Scientist: How does a small helical protein grip a surface full of acidic side chains, with a few hydrophobic ones scattered over a helix and the nearby loops? That is the problem at this site on the nucleotide triphosphate diphosphatase NUDT15 from Muraenolepis orangiensis.

The target sequence is: MSANEGKRPGVGVGVLVTDSSHPNCVLLGKRKSPMGEGKYQLPGGHLEFGETWEDCARREVLEEAGVRLVDVRFASVVNSVNMDEQYHYVTVIMRGELGENGDPVNLEPDKNEGWAWTRWDLFPAEEQLFLPLATLRQQGFQPFGATTPRAPAPTL

The starting minibinder, 92 residues long, is: SSSSSDDSEEDARAERARRFLDAVIELRERRRGGSLSPETIAILRMMRALFRATDDEADHRALARILFGPDESLADRAEELERLAAEIRARQ

Predicted starting complex, target first:
């Protein structure tokens, strides 16, 4: 019996959350859920029936990190397949800027170790990334443009 | 009350907490599903009810510290929340 019998790909949303006080960073958390345990992920989750991509992005970030976003827009779409783990998701990657609603919090500590502002140019190694995020990086996606960055101190 | 400058920053944080609780619970009432566990939702509903049960700014600051406290799960904060609820109830 094949591993994909009776299964359909899931559809998810992942969110590149940015903040002007943390330039060139996105919000990452380390997974505690069995699928991809110990790997870094964006805030996100399943696209719900009848939900727009923008609404899903705003909802997932609010629920998981306790913050609201402004300027929510499309960034990319990734198709991530790992049949050894029986994982297949099409993930819409949205982006949004942190509003004035405060610092991110970890509202599901059984599923996520916490949120940290992580510089895009100092990202964890690809094998440490949850598959949708790894797929996004492999495609050469650039959320902060093609300018030659100055290397700020790693204390961020 | 305590120091006015610290209280002002904490009052702003308490207002953000109140708005967050209203928004998340309203979303949950309109849509099934989401990423938050039923246990987390129950804690958030209790916090919203407590925000509404008292006009005391110190209570609102304490609720915000519980909600947005950095390093603990909401389950670990449930005991602290229950103590605060008992204190509020005892003053009424």

Colleague: Every structure and outcome here is a computed prediction, with no assay behind it. At the start, the binder's F20 rests against target L62, G66 and L107, while its S35, S37 and T40 hydrogen-bond to target glutamates. Each round edits the incumbent, the best binder so far.

Scientist: What does R16→N do in the first helix?

Colleague: Predicted affinity decreases sharply. The arginine lies against target N101 and G102, whereas the variant cannot be placed reliably on the target. Asparagine may be too short to reach that loop. R16 stays.

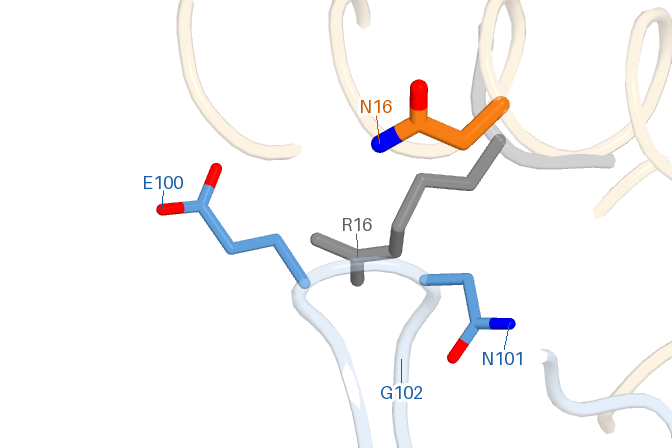
R16→N overlaid on the earlier pose near target E100, N101 and G102, with the old side chain gray, the new one orange and target residues blue. Throughout, dashed lines are the polar contacts of just the one model drawn; only those that persist from model to model count as bonds in the text.

Scientist: And L74→N, in the fourth helix?

Colleague: Predicted binding is improved. The leucine only grazes target L107 and P109, but asparagine hydrogen-bonds to target D110. An amide that can donate to an acidic residue seems more useful here than a loosely packed hydrocarbon. This becomes the incumbent.

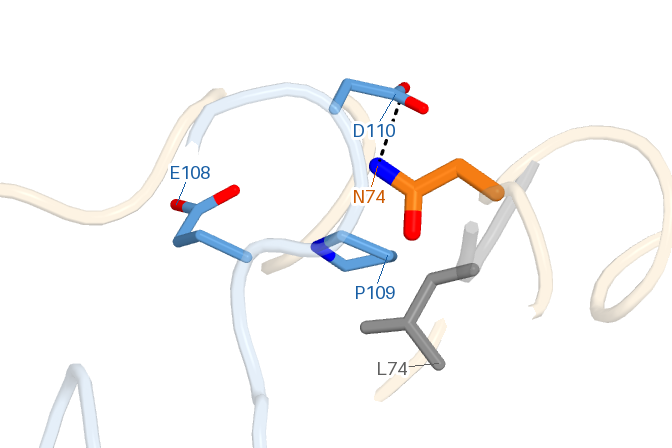
L74→N beside target E108, P109 and D110, with the old binder overlaid on the new pose.

Scientist: What about reversing a loop charge with E72→K?

Colleague: That variant is expected to be a stronger binder, and it is carried forward. The contacts don't explain it: either residue just brushes target P109, and binder L27 loses its packing on target R59. Removing a negative charge near an acidic surface may help.

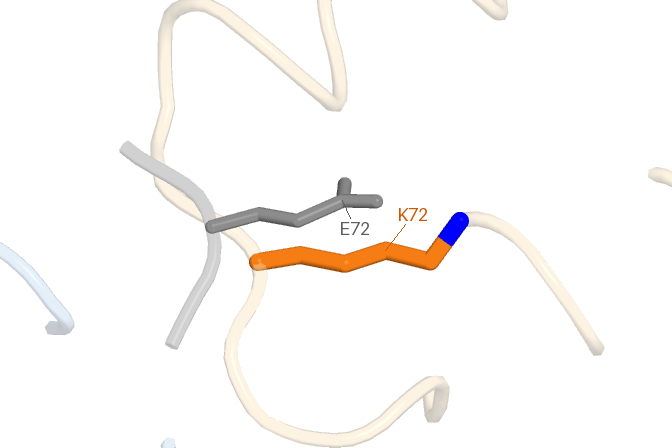
E72→K, with no target residue close enough to draw.

Scientist: Does D6→E, near the N-terminus, matter?

Colleague: Predicted binding is essentially unchanged. Neither acid has a lasting contact with the target, and the charge is the same. The incumbent keeps D6.

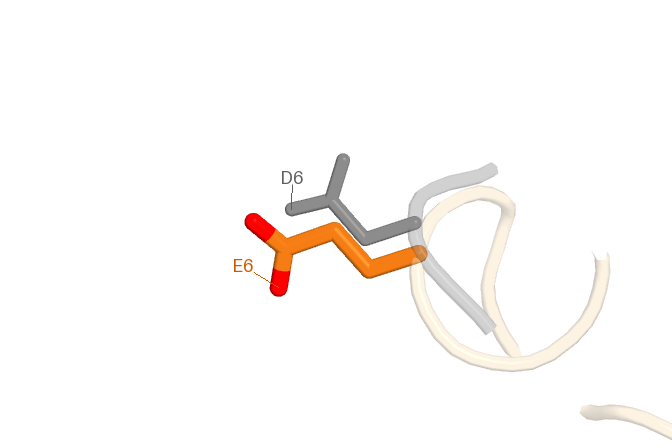
D6→E, with no target residue in drawing range.

Scientist: How does L67→F fare in the third helix?

Colleague: Predicted affinity decreases, so L67 remains. Both side chains sit against target L107. Elsewhere, binder L27 regains target R59, but binder S35 loses its backbone hydrogen bond to target K111. The bulkier ring may nudge the binder out of position.

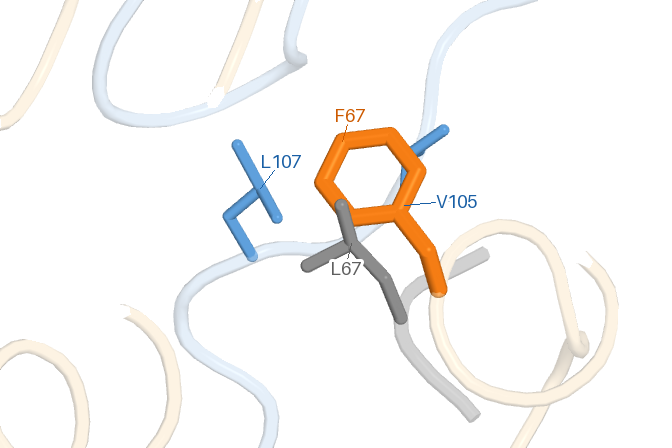
L67→F next to target V105 and L107.

Scientist: What happens with R77→H, in the fourth helix?

Colleague: Predicted binding is greatly reduced. Arginine hydrogen-bonds to the backbone of target N106, and with histidine no dependable arrangement of the complex emerges. Being shorter and usually neutral, histidine probably cannot reproduce that bond. The edit is dropped.

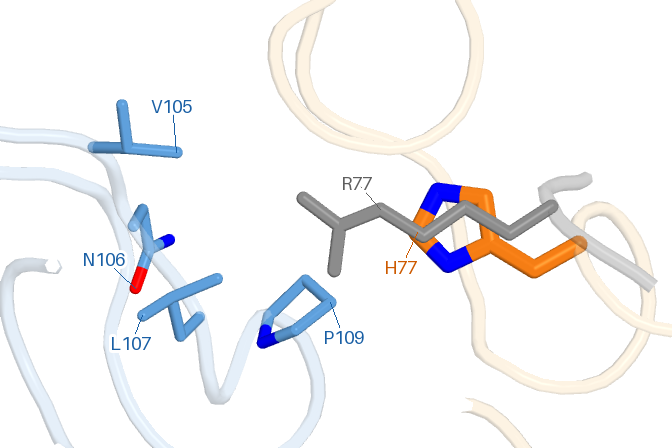
R77→H near target V105, N106, L107 and P109.

Scientist: And R77→S at the same position?

Colleague: It too is expected to be a much weaker binder. Serine makes no persistent target contact, so the bond to target N106 disappears, and binder N74 stops packing on target P109. Both replacements suggest that polarity is not enough without arginine's reach or charge. R77 stays.

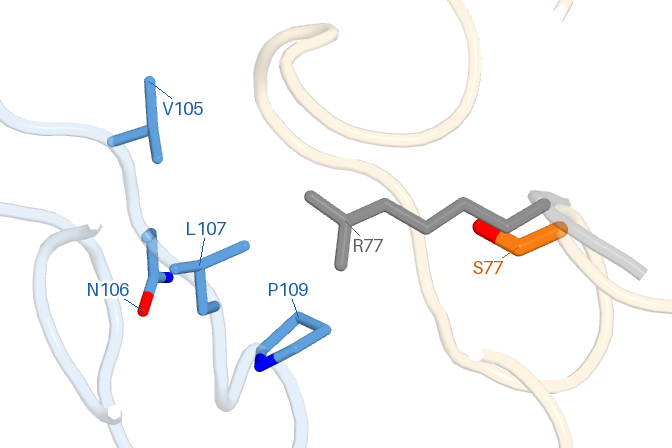
R77→S near target V105, N106, L107 and P109.

Scientist: Back in the third helix, what comes of F68→L?

Colleague: Predicted binding is reduced. Leucine still meets target V105, as phenylalanine does, so the contacts alone give no reason. Perhaps the broader ring covers the valine better. The incumbent retains F68.

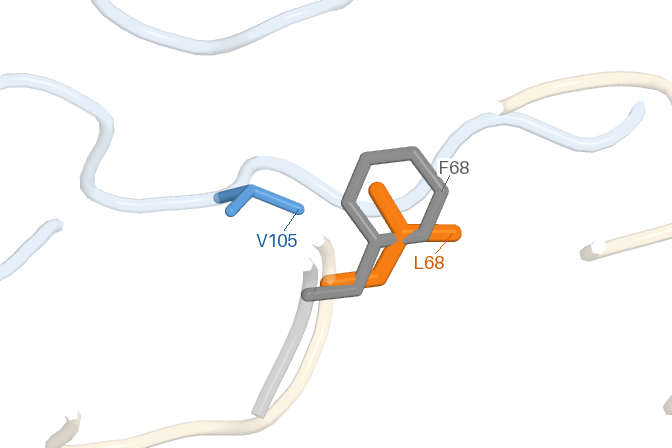
F68→L beside target V105.

Scientist: What does adding a hydroxyl with F20→Y do?

Colleague: Predicted affinity increases, giving a new incumbent. The ring keeps its place against target L62, G66 and L107, and tyrosine adds a hydrogen bond to the backbone of target E63. That polar bond, gained with the ring's packing intact, is the likely benefit. Other contacts shift too: binder V24 and F68 pick up target E63 and L107 respectively, while binder R16 loses packing on target N101 and binder S37 loses a hydrogen bond to target E108.

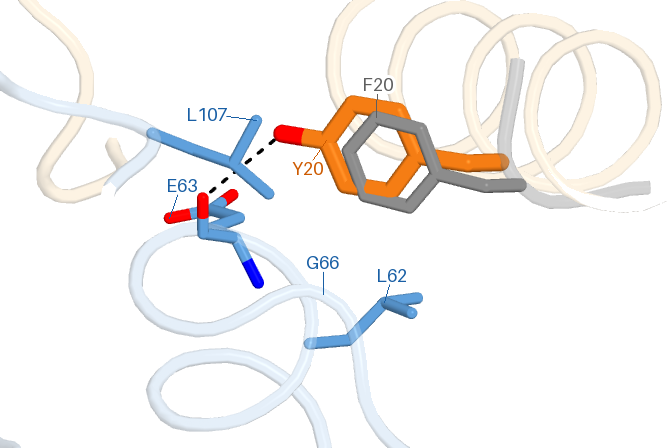
F20→Y among target L62, E63, G66 and L107.

Scientist: How about D71→V, in the loop before the fourth helix?

Colleague: The valine version is expected to be a stronger binder and takes over as incumbent. Aspartate has no stable partner on the target, while valine packs against target P109, whose ring offers a nonpolar face. The backbone of binder K72 also gains a hydrogen bond to target K32. These contacts and the loss of a negative charge could all contribute.

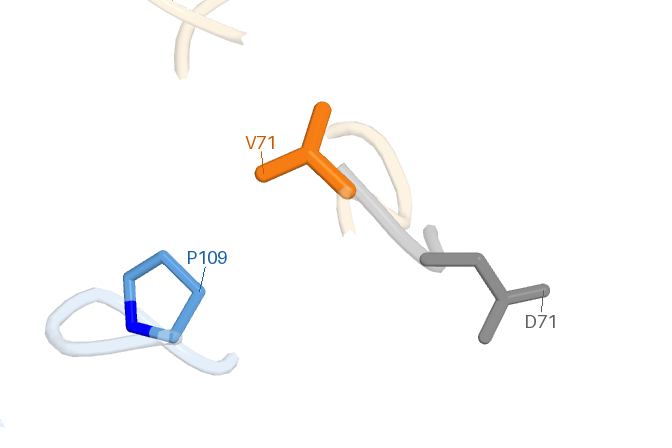
D71→V beside target P109.

Scientist: And E80→L, in the fourth helix?

Colleague: Predicted affinity holds about level. Neither residue engages the target consistently, so leucine apparently has nothing there to pack against. E80 is kept.

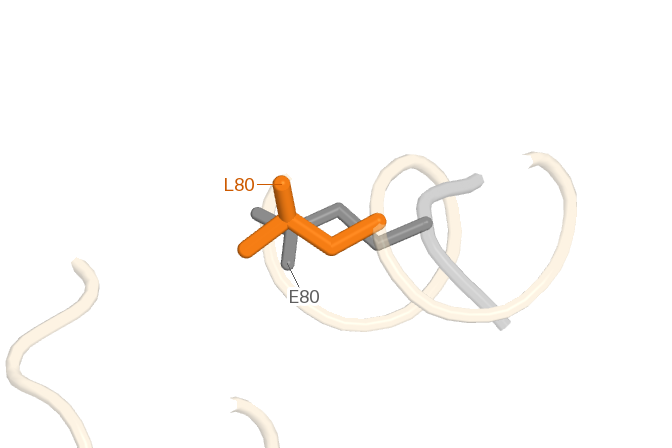
E80→L, with no target residue near enough to show.

Scientist: What follows from K72→N?

Colleague: There is no real change in predicted binding, and K72 stays. The hydrogen bond to target K32 comes from the binder's backbone, so asparagine preserves it. Since a neutral residue does about as well, the earlier gain here may owe more to losing glutamate than to acquiring a positive charge.

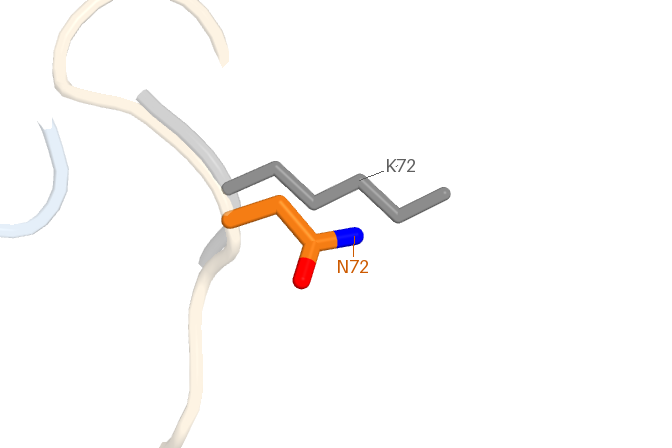
K72→N, with no target residue close enough to draw.

Scientist: What about L27→I, in the first helix?

Colleague: Predicted binding is about the same. Leucine skims target R59 and L62, and isoleucine settles against that arginine. The differently branched side chain makes a firmer contact without an evident benefit, so L27 remains.

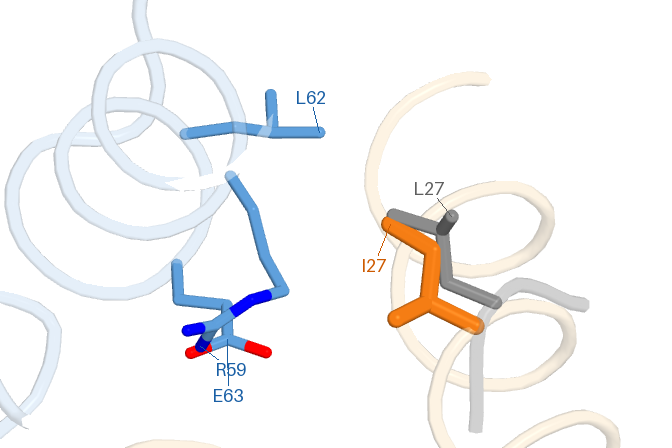
L27→I near target R59, L62 and E63.

Scientist: Does E87→L, near the C-terminus, make a difference?

Colleague: It leaves predicted affinity practically unchanged and is not adopted. Neither side chain holds a contact with the target. As at binder position 80, removing an acid away from the interface seems to achieve little.

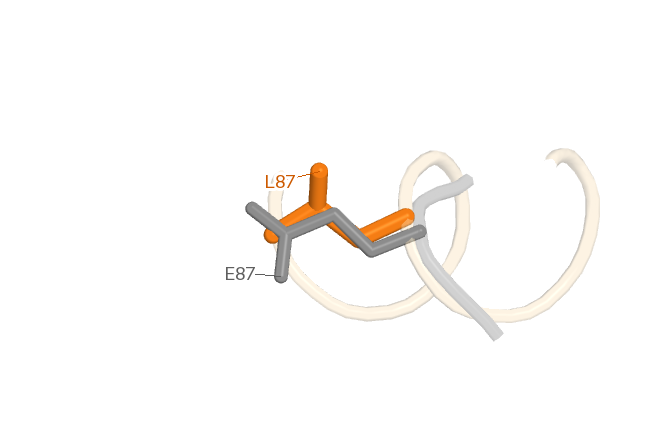
E87→L, with no target residue in drawing range.

Scientist: And S37→Y, in the loop before the second helix?

Colleague: Predicted binding is effectively unaltered. The backbone hydrogen bond to target E108 survives, and the ring adds packing against target D110 and K111. Those charged residues may offer little reward for covering them with an aromatic group. S37 stays.

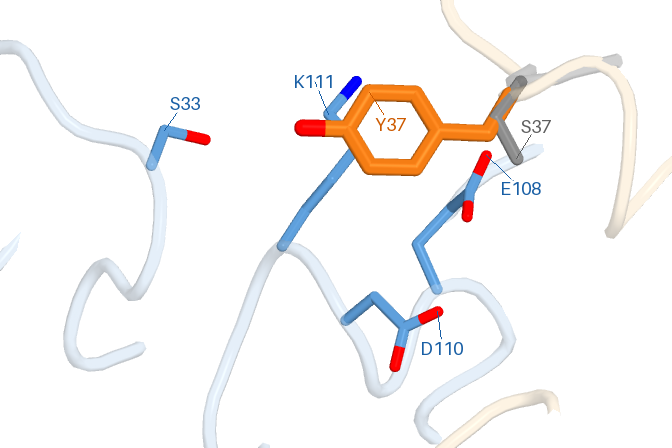
S37→Y near target S33, E108, D110 and K111.

Scientist: What does R16→K do, given that it keeps the charge?

Colleague: Predicted affinity decreases steeply. In the incumbent, arginine hydrogen-bonds to the backbone of target G66, N101 and D103, and packs on target N101 and G102. Lysine retains only the contacts with N101. Taken with the asparagine result, this suggests the site needs arginine's long reach and broad guanidinium group, which can bridge separate backbone carbonyls. R16 is retained.

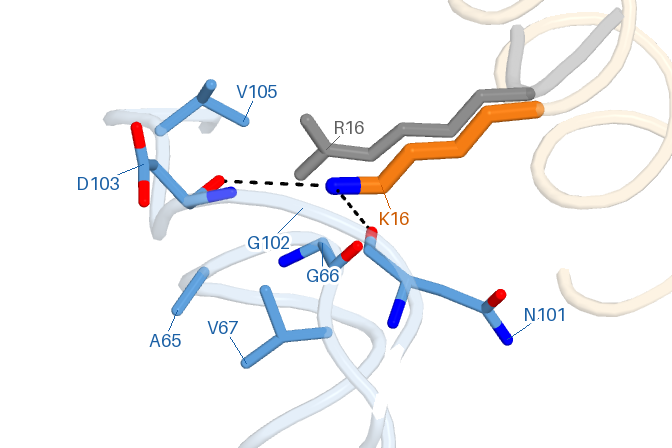
R16→K among target A65, G66, V67, N101, G102, D103 and V105.

Scientist: Which design comes out best overall?

Colleague: The incumbent carrying L74→N, E72→K, F20→Y and D71→V. It is expected to be a much stronger binder than the starting design, and its interface is modelled with confidence.

Its sequence is: SSSSSDDSEEDARAERARRYLDAVIELRERRRGGSLSPETIAILRMMRALFRATDDEADHRALARILFGPVKSNADRAEELERLAAEIRARQ

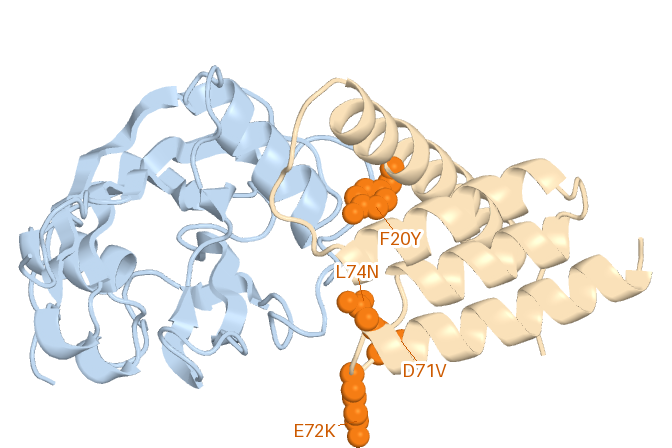
The whole final complex, with the target pale blue, the binder pale orange and the side chains that differ from the start as orange spheres.

Scientist: So what does this target want from a binder?

Colleague: The predictions favor arginines at binder positions 16 and 77, bonding to the target's backbone at G66, N101 and D103 and at N106 respectively. They favor tyrosine at 20, which combines packing with a backbone hydrogen bond, leucine at 67 against target L107, and phenylalanine at 68 against target V105. Around target P109 and D110, they prefer a small hydrophobic residue at binder position 71, lysine or asparagine at 72, and a hydrogen-bonding amide at 74. Binder S35 and T40 also bond to target glutamates, though no edit tests them.

The changes to avoid are replacing either arginine, even with lysine at 16, enlarging L67, shrinking F68, and putting acids back at 71 or 72. Edits away from the interface, or extra packing at binder positions 27 and 37, bring no clear predicted gain.